Interviewer: The target is an 8-oxo-dGTP diphosphatase from the Parcubacteria group, possibly just one domain of it: MKIIYCADIIAHWNGLPNAFVVVERLGSVKGLAFPGGKQEDGELLSATAVRELAEETGLAFAPLGVLGTYAVDGRDPRGHYISTTFIGNASGTIRNEAGKTCTVILSKDLIIARKDEFVFDHFKMFTDYLARGGFHGSHQEGPQAAGLV

The starting design is a 76-residue minibinder: MSKEERRAFLLANIVINIAHYYGILSGKATKEGRKEAKKLFKFVPKLTDEEVEELSKMKNLKELVERVKELYEEKQ

How does it sit?

Designer: The structures and outcomes here are all model predictions, with no binding measured. The binder's first helix runs along the target, with Phe9 against target residues Pro63 to Gly65, and Asn17 and His20 beside the target's Leu45. The following loop reaches the target's Ile3, Tyr5 and Thr69. From the fourth helix, binder Leu61 and Leu64 rest on the target's Leu44.

Interviewer: One variant combines V44F and K59R. Binder Val44, in the second helix, has no lasting target contact, and loop residue Lys59 only grazes the target's Gly42, Glu43 and Leu44. Is the pair neutral for binding?

Designer: Yes, it is predicted to be about neutral, so the starting design remains the running best. Phe44 finds no stable contact and Arg59 grazes the same residues, so both probably lie too far out to matter much.

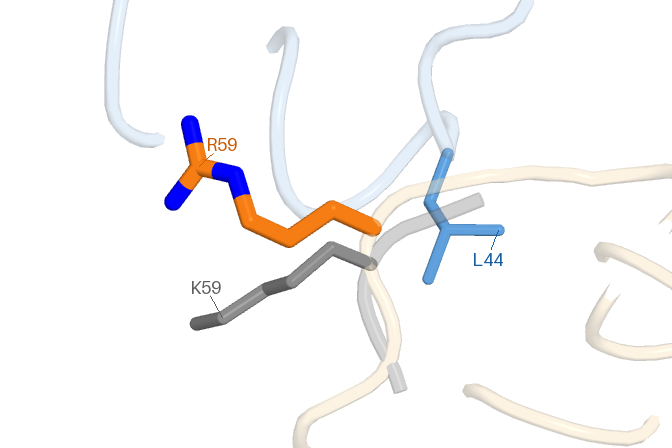
K59R near target Leu44, with the old side chain gray, the new one orange and target residues blue. In every panel, a dashed line is a polar contact in that particular model; the discussion ignores those that don't recur across predictions.

Interviewer: Next come H20N and S26G together. Binder His20 packs against the target's Tyr5, Gln39 and Leu45 and hydrogen-bonds to Gln39, while Ser26 touches and hydrogen-bonds to Tyr5. Is binding better, or not?

Designer: Far better, the model predicts, and this becomes the running best. Asn20 keeps the Gln39 bond and Leu45 contact, Gly26 bonds to Tyr5 through its backbone, and binder Leu25 now reaches Tyr5. Smaller residues may let the loop settle closer, though this variant cannot divide the credit.

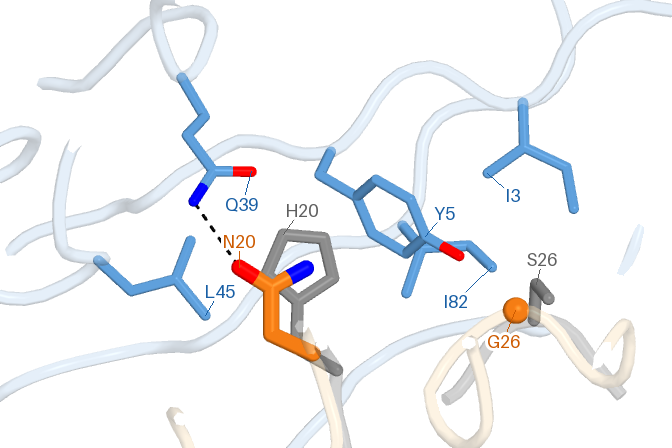
H20N and S26G with target Ile3, Tyr5, Gln39, Leu45 and Ile82.

Interviewer: N20H restores histidine while keeping Gly26, replacing the asparagine that meets the target's Gln39 and Leu45. Does the binder attach better than before?

Designer: No, it is predicted to attach less well, so Asn20 stays. Histidine still bonds to Gln39 and regains Tyr5, and binder Ile16 picks up the target's Ala146, but Leu25 loses Tyr5. Asparagine therefore helps in its own right, perhaps by supplying the hydrogen bond without a ring competing for Tyr5.

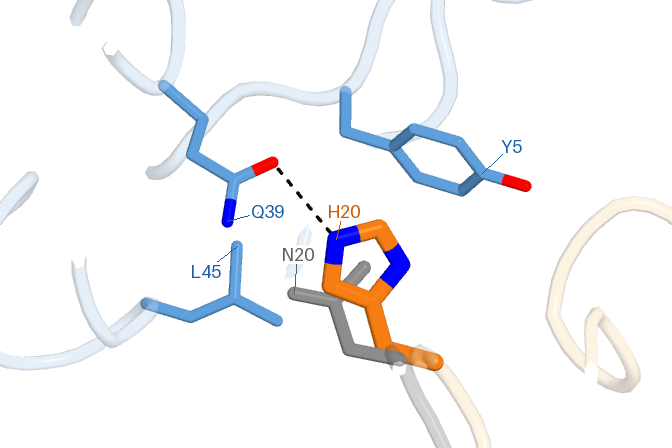
N20H with target Tyr5, Gln39 and Leu45.

Interviewer: Binder Leu61 lies against the target's Gly42 and Leu44, with a backbone hydrogen bond to Gly42. Any binding benefit from L61K?

Designer: None. It is a large predicted liability and is dropped. The model cannot place this variant reliably. A flexible, charged lysine is probably a poor substitute for leucine against the hydrophobic Leu44.

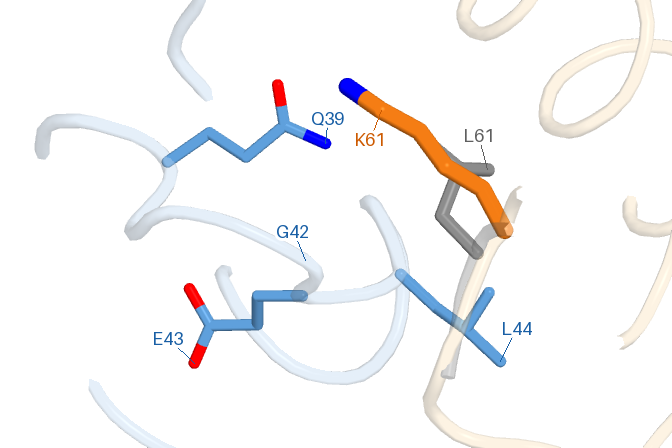
L61K overlaid on the earlier pose, with target Gln39, Gly42, Glu43 and Leu44.

Interviewer: In the binder's loop, Leu25 touches the target's Tyr5 and Thr69. Is L25Y expected to enhance or reduce affinity?

Designer: It is expected to reduce it sharply, so leucine stays. No dependable binding arrangement emerges. The site may be shaped for a medium-sized aliphatic side chain, leaving little room for a rigid ring and its hydroxyl.

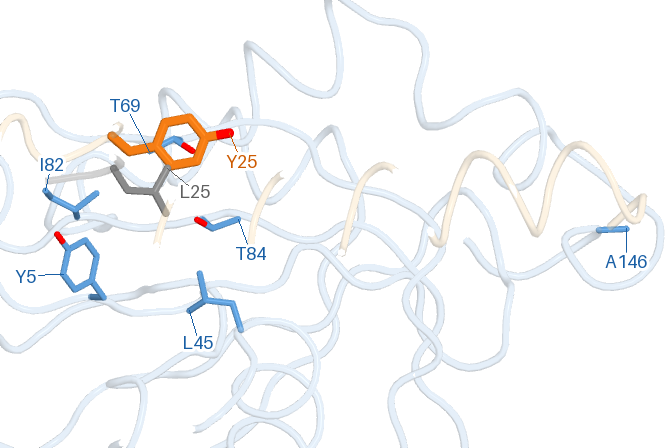
L25Y with target Tyr5, Leu45, Thr69, Ile82, Thr84 and Ala146.

Interviewer: Binder Asn17 sits against the target's Leu44 and hydrogen-bonds to the backbone of Leu45. Explain whether N17M gains or loses affinity compared with the running best.

Designer: It loses a great deal of predicted affinity and is set aside. Its position on the target becomes uncertain. Methionine is hydrophobic enough for Leu44 but cannot reproduce the amide's hydrogen bond, which may leave a target backbone group without a partner.

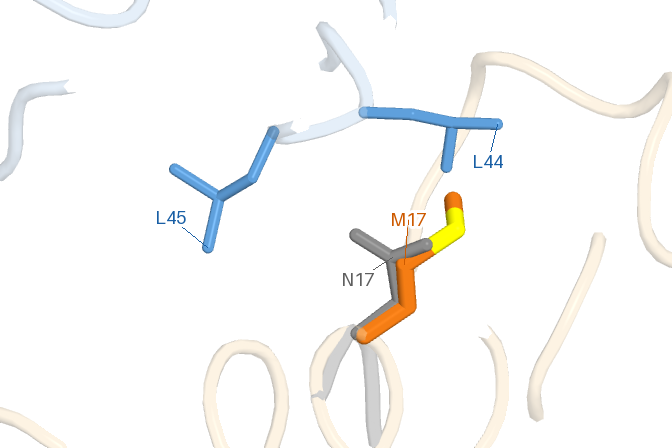
N17M overlaid on the earlier pose, with target Leu44 and Leu45.

Interviewer: L61M puts methionine where the binder's leucine meets target Gly42 and Leu44. Is that neutral for binding?

Designer: No, it is strongly detrimental in the prediction, and Leu61 stays. The backbone bond to Gly42 survives, and binder Phe9 gains the target's Phe86, but position 61 no longer packs against Gly42 or Leu44. Hydrophobicity alone seems insufficient without leucine's branched shape.

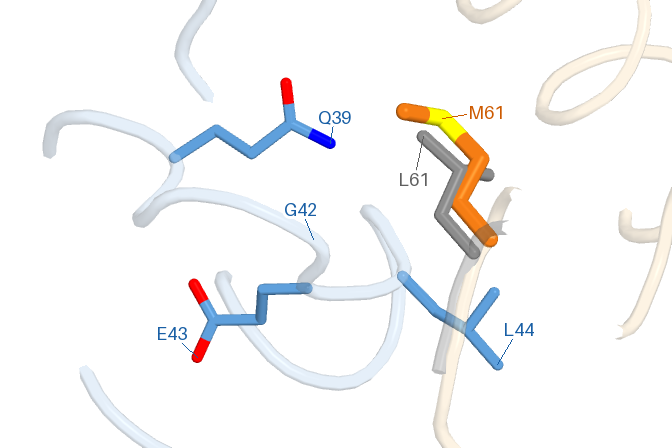
L61M with target Gln39, Gly42, Glu43 and Leu44.

Interviewer: The binder's Leu64 also leans on the target's Leu44. Is binding better after L64V?

Designer: No, predicted binding is much worse, so the mutation is discarded. The model has no clear placement for the variant. Valine is shorter and less comfortable in a helix, so it may fall short of Leu44 or unsettle the binder's fourth helix.

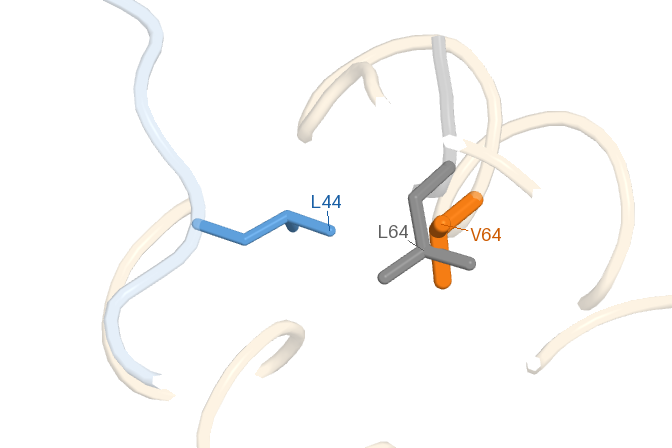
L64V with target Leu44.

Interviewer: In the first helix, binder Ile16 contacts the target's Thr84. Does the binder attach better after I16V?

Designer: Yes, it is predicted to attach better, and this is the new running best. Val16 keeps Thr84 and adds the target's Leu45. Binder Arg7 forms a salt bridge with target Glu141, while binder Phe9 and Ala12 gain target Phe86 and Ala145, respectively. Removing one methyl group may let the whole helix seat more snugly.

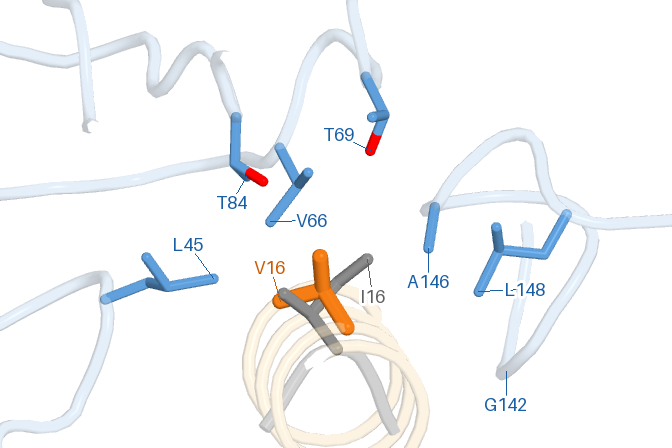
I16V with target Leu45, Val66, Thr69, Thr84, Gly142, Ala146 and Leu148.

Interviewer: Binder Lys3 has no persistent target contact, while Leu25 rests on the target's Tyr5 and Thr69. Any benefit from K3L together with L25G?

Designer: None; the model treats the pair as a major liability, and neither is kept. It finds no trustworthy pose. Glycine removes the side chain filling that site and loosens the loop, making it the likelier cause, although K3L cannot be cleared.

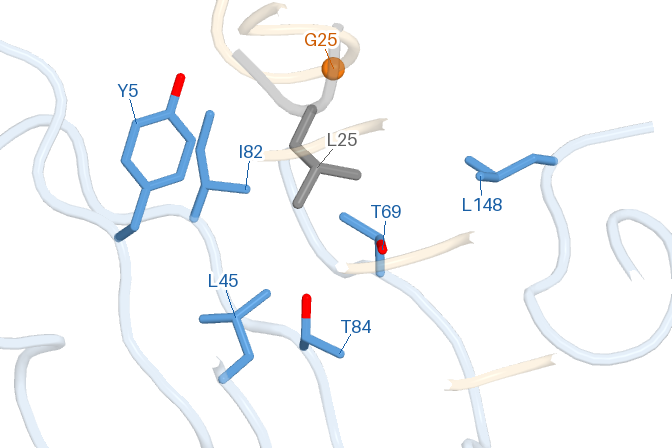
L25G overlaid on the earlier pose, with target Tyr5, Leu45, Thr69, Ile82, Thr84 and Leu148.

Interviewer: L61F places an aromatic ring where the binder's leucine touches target Gly42 and Leu44. Is it expected to enhance or reduce affinity?

Designer: A large reduction is expected, so the running best stands. The complex is too uncertain to read contacts from. As with methionine, shape seems to matter, and a broad, flat ring may not fit so close to the target's backbone.

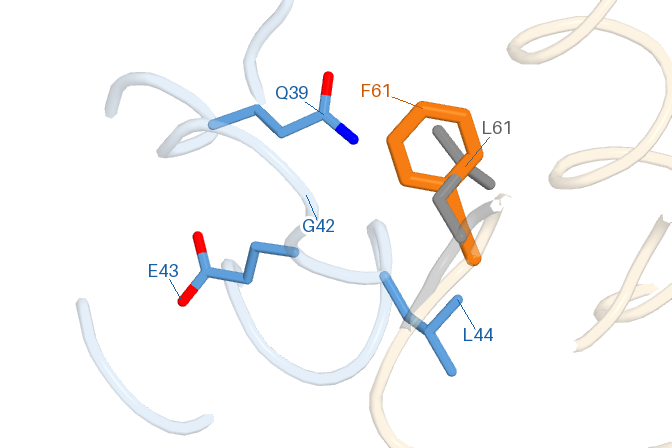
L61F overlaid on the earlier pose, with target Gln39, Gly42, Glu43 and Leu44.

Interviewer: Another variant pairs F9I with L61S. Binder Phe9 covers the target's Pro63 through Val66 and Phe86, and Leu61 meets Gly42 and Leu44. Does it gain or lose affinity?

Designer: It loses heavily in predicted affinity, and both mutations are dropped. No convincing pose appears. Serine probably gives up the Leu44 packing, and isoleucine may cover less of the strand than phenylalanine. Since other Leu61 replacements do so poorly alone, this says little about F9I itself.

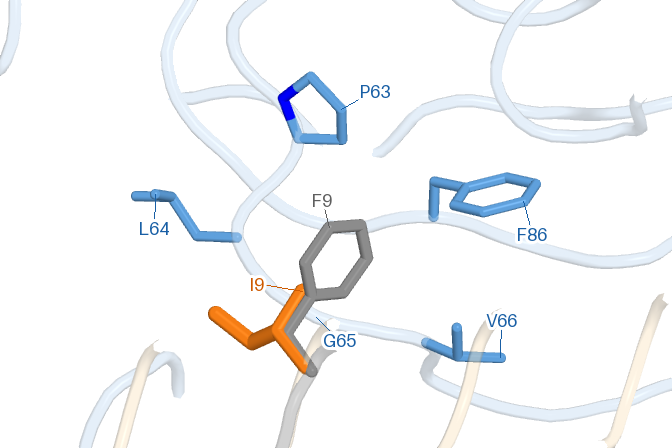
F9I overlaid on the earlier pose, with target Pro63, Leu64, Gly65, Val66 and Phe86.

Interviewer: Ile24, in the binder's loop, makes no regular contact with the target. Is I24V neutral for binding?

Designer: No, it is predicted to be highly beneficial and becomes the running best. Val24 touches the target's Leu148. Binder Val16 gains target Ala145 and Ala146, and Leu25 gains Ile82. The binder's Arg7 and Leu11 lose target Glu141, and Phe9 loses Phe86. The smaller residue may let the loop and the target's tail fit together more closely, outweighing those losses.

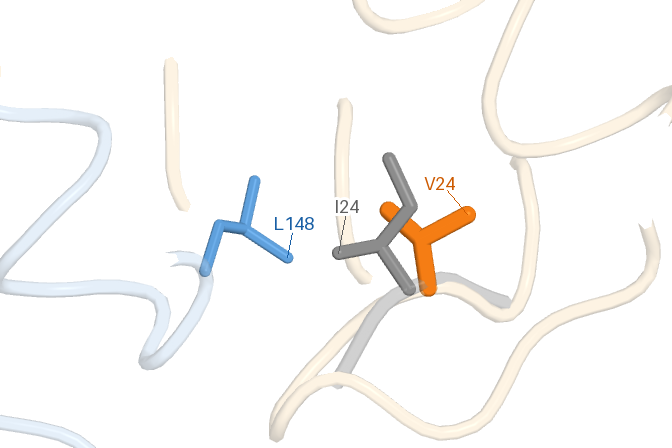
I24V with target Leu148.

Interviewer: In this running best, binder Lys28 forms a salt bridge with the target's Asp73 and lies against Ile82. Is binding better after K28T, or not?

Designer: It is predicted to be worse, so Lys28 stays. Thr28 touches the target's Ile3 instead, and Gly26 regains its backbone bond to Tyr5, but Val16 loses target Ala145 and Leu25 loses Ile82 and Ala146. Short, uncharged threonine cannot make the salt bridge, which probably helps position the loop.

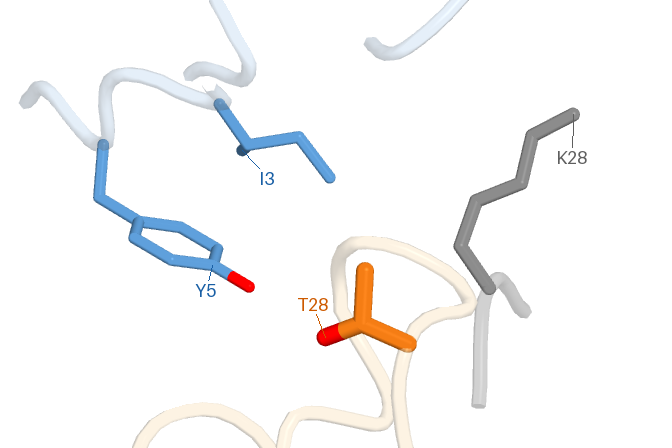
K28T with target Ile3 and Tyr5, the earlier binder overlaid on the new pose.

Interviewer: With L61T, threonine replaces the binder leucine lying against target Gly42 and Leu44. Does the binder attach better than before?

Designer: No, it attaches far less well in the prediction, and leucine is retained. Thr61 keeps the backbone bond and adds hydrogen bonds to the backbones of target Gly42 and Glu43, but loses the packing. Farther off, binder Gly26 loses its bond to target Ala146, and Lys28 gives up the Asp73 salt bridge while gaining Ile3. Extra polar bonds apparently cannot replace leucine's fit.

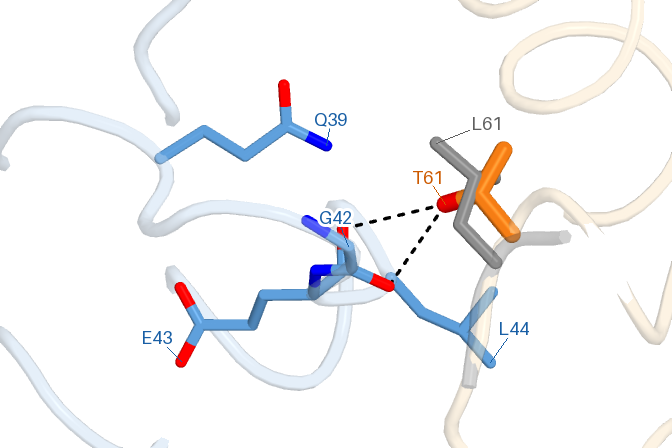
L61T with target Gln39, Gly42, Glu43 and Leu44.

Interviewer: Binder Asn17 still touches the target's Leu44 and bonds to the Leu45 backbone. Any binding benefit from N17F?

Designer: None. The predicted penalty is large, and Asn17 stays. The model cannot settle on a pose. Like methionine, phenylalanine is bulkier and lacks the amide, suggesting that this spot needs a compact hydrogen-bonding partner.

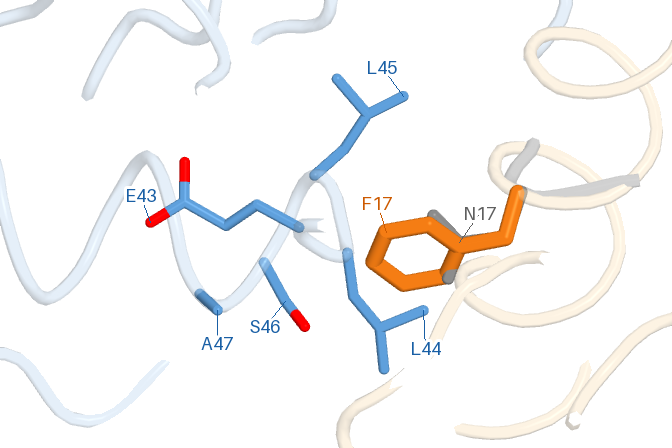
N17F overlaid on the earlier pose, with target Glu43, Leu44, Leu45, Ser46 and Ala47.

Interviewer: Which design comes out best overall?

Designer: The one carrying I16V, H20N, I24V and S26G. It has a confidently modelled interface and is predicted to bind far better than the start. Its sequence is: MSKEERRAFLLANIVVNIANYYGVLGGKATKEGRKEAKKLFKFVPKLTDEEVEELSKMKNLKELVERVKELYEEKQ

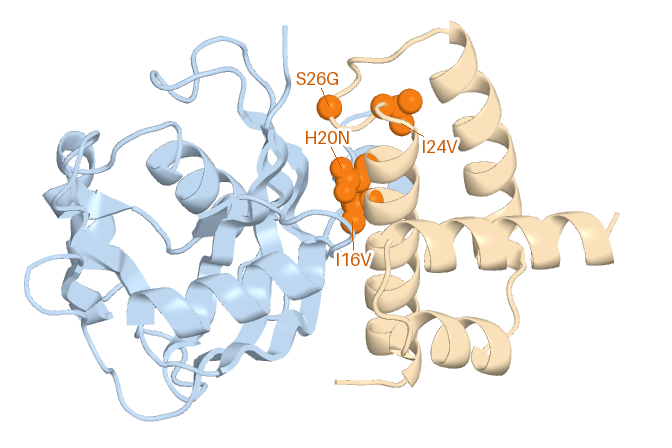
The whole final complex, with the target pale blue, the binder pale orange and side chains that differ from the start as orange spheres.

Interviewer: What does this target want from a binder?

Designer: The predictions favor leucines at binder positions 61 and 64 against the target's Leu44, and another at 25 among its Tyr5, Thr69, Ile82 and Ala146. They favor compact amides at 17 and 20, bonding to the target's Leu45 backbone and Gln39, and lysine at 28 opposite its Asp73.

Valine suits binder positions 16 and 24 better than isoleucine, near the target's Ala145 to Leu148, where the binder's Gly26 and Gly27 also make backbone bonds. Binder Phe9 covers the target's Pro63 to Val66, though neither its contribution nor that of Gly26 is isolated.

The predictions argue against large hydrophobic residues at 17, histidine at 20, tyrosine at 25, threonine at 28, valine at 64, and every replacement tried at 61, even one that adds hydrogen bonds.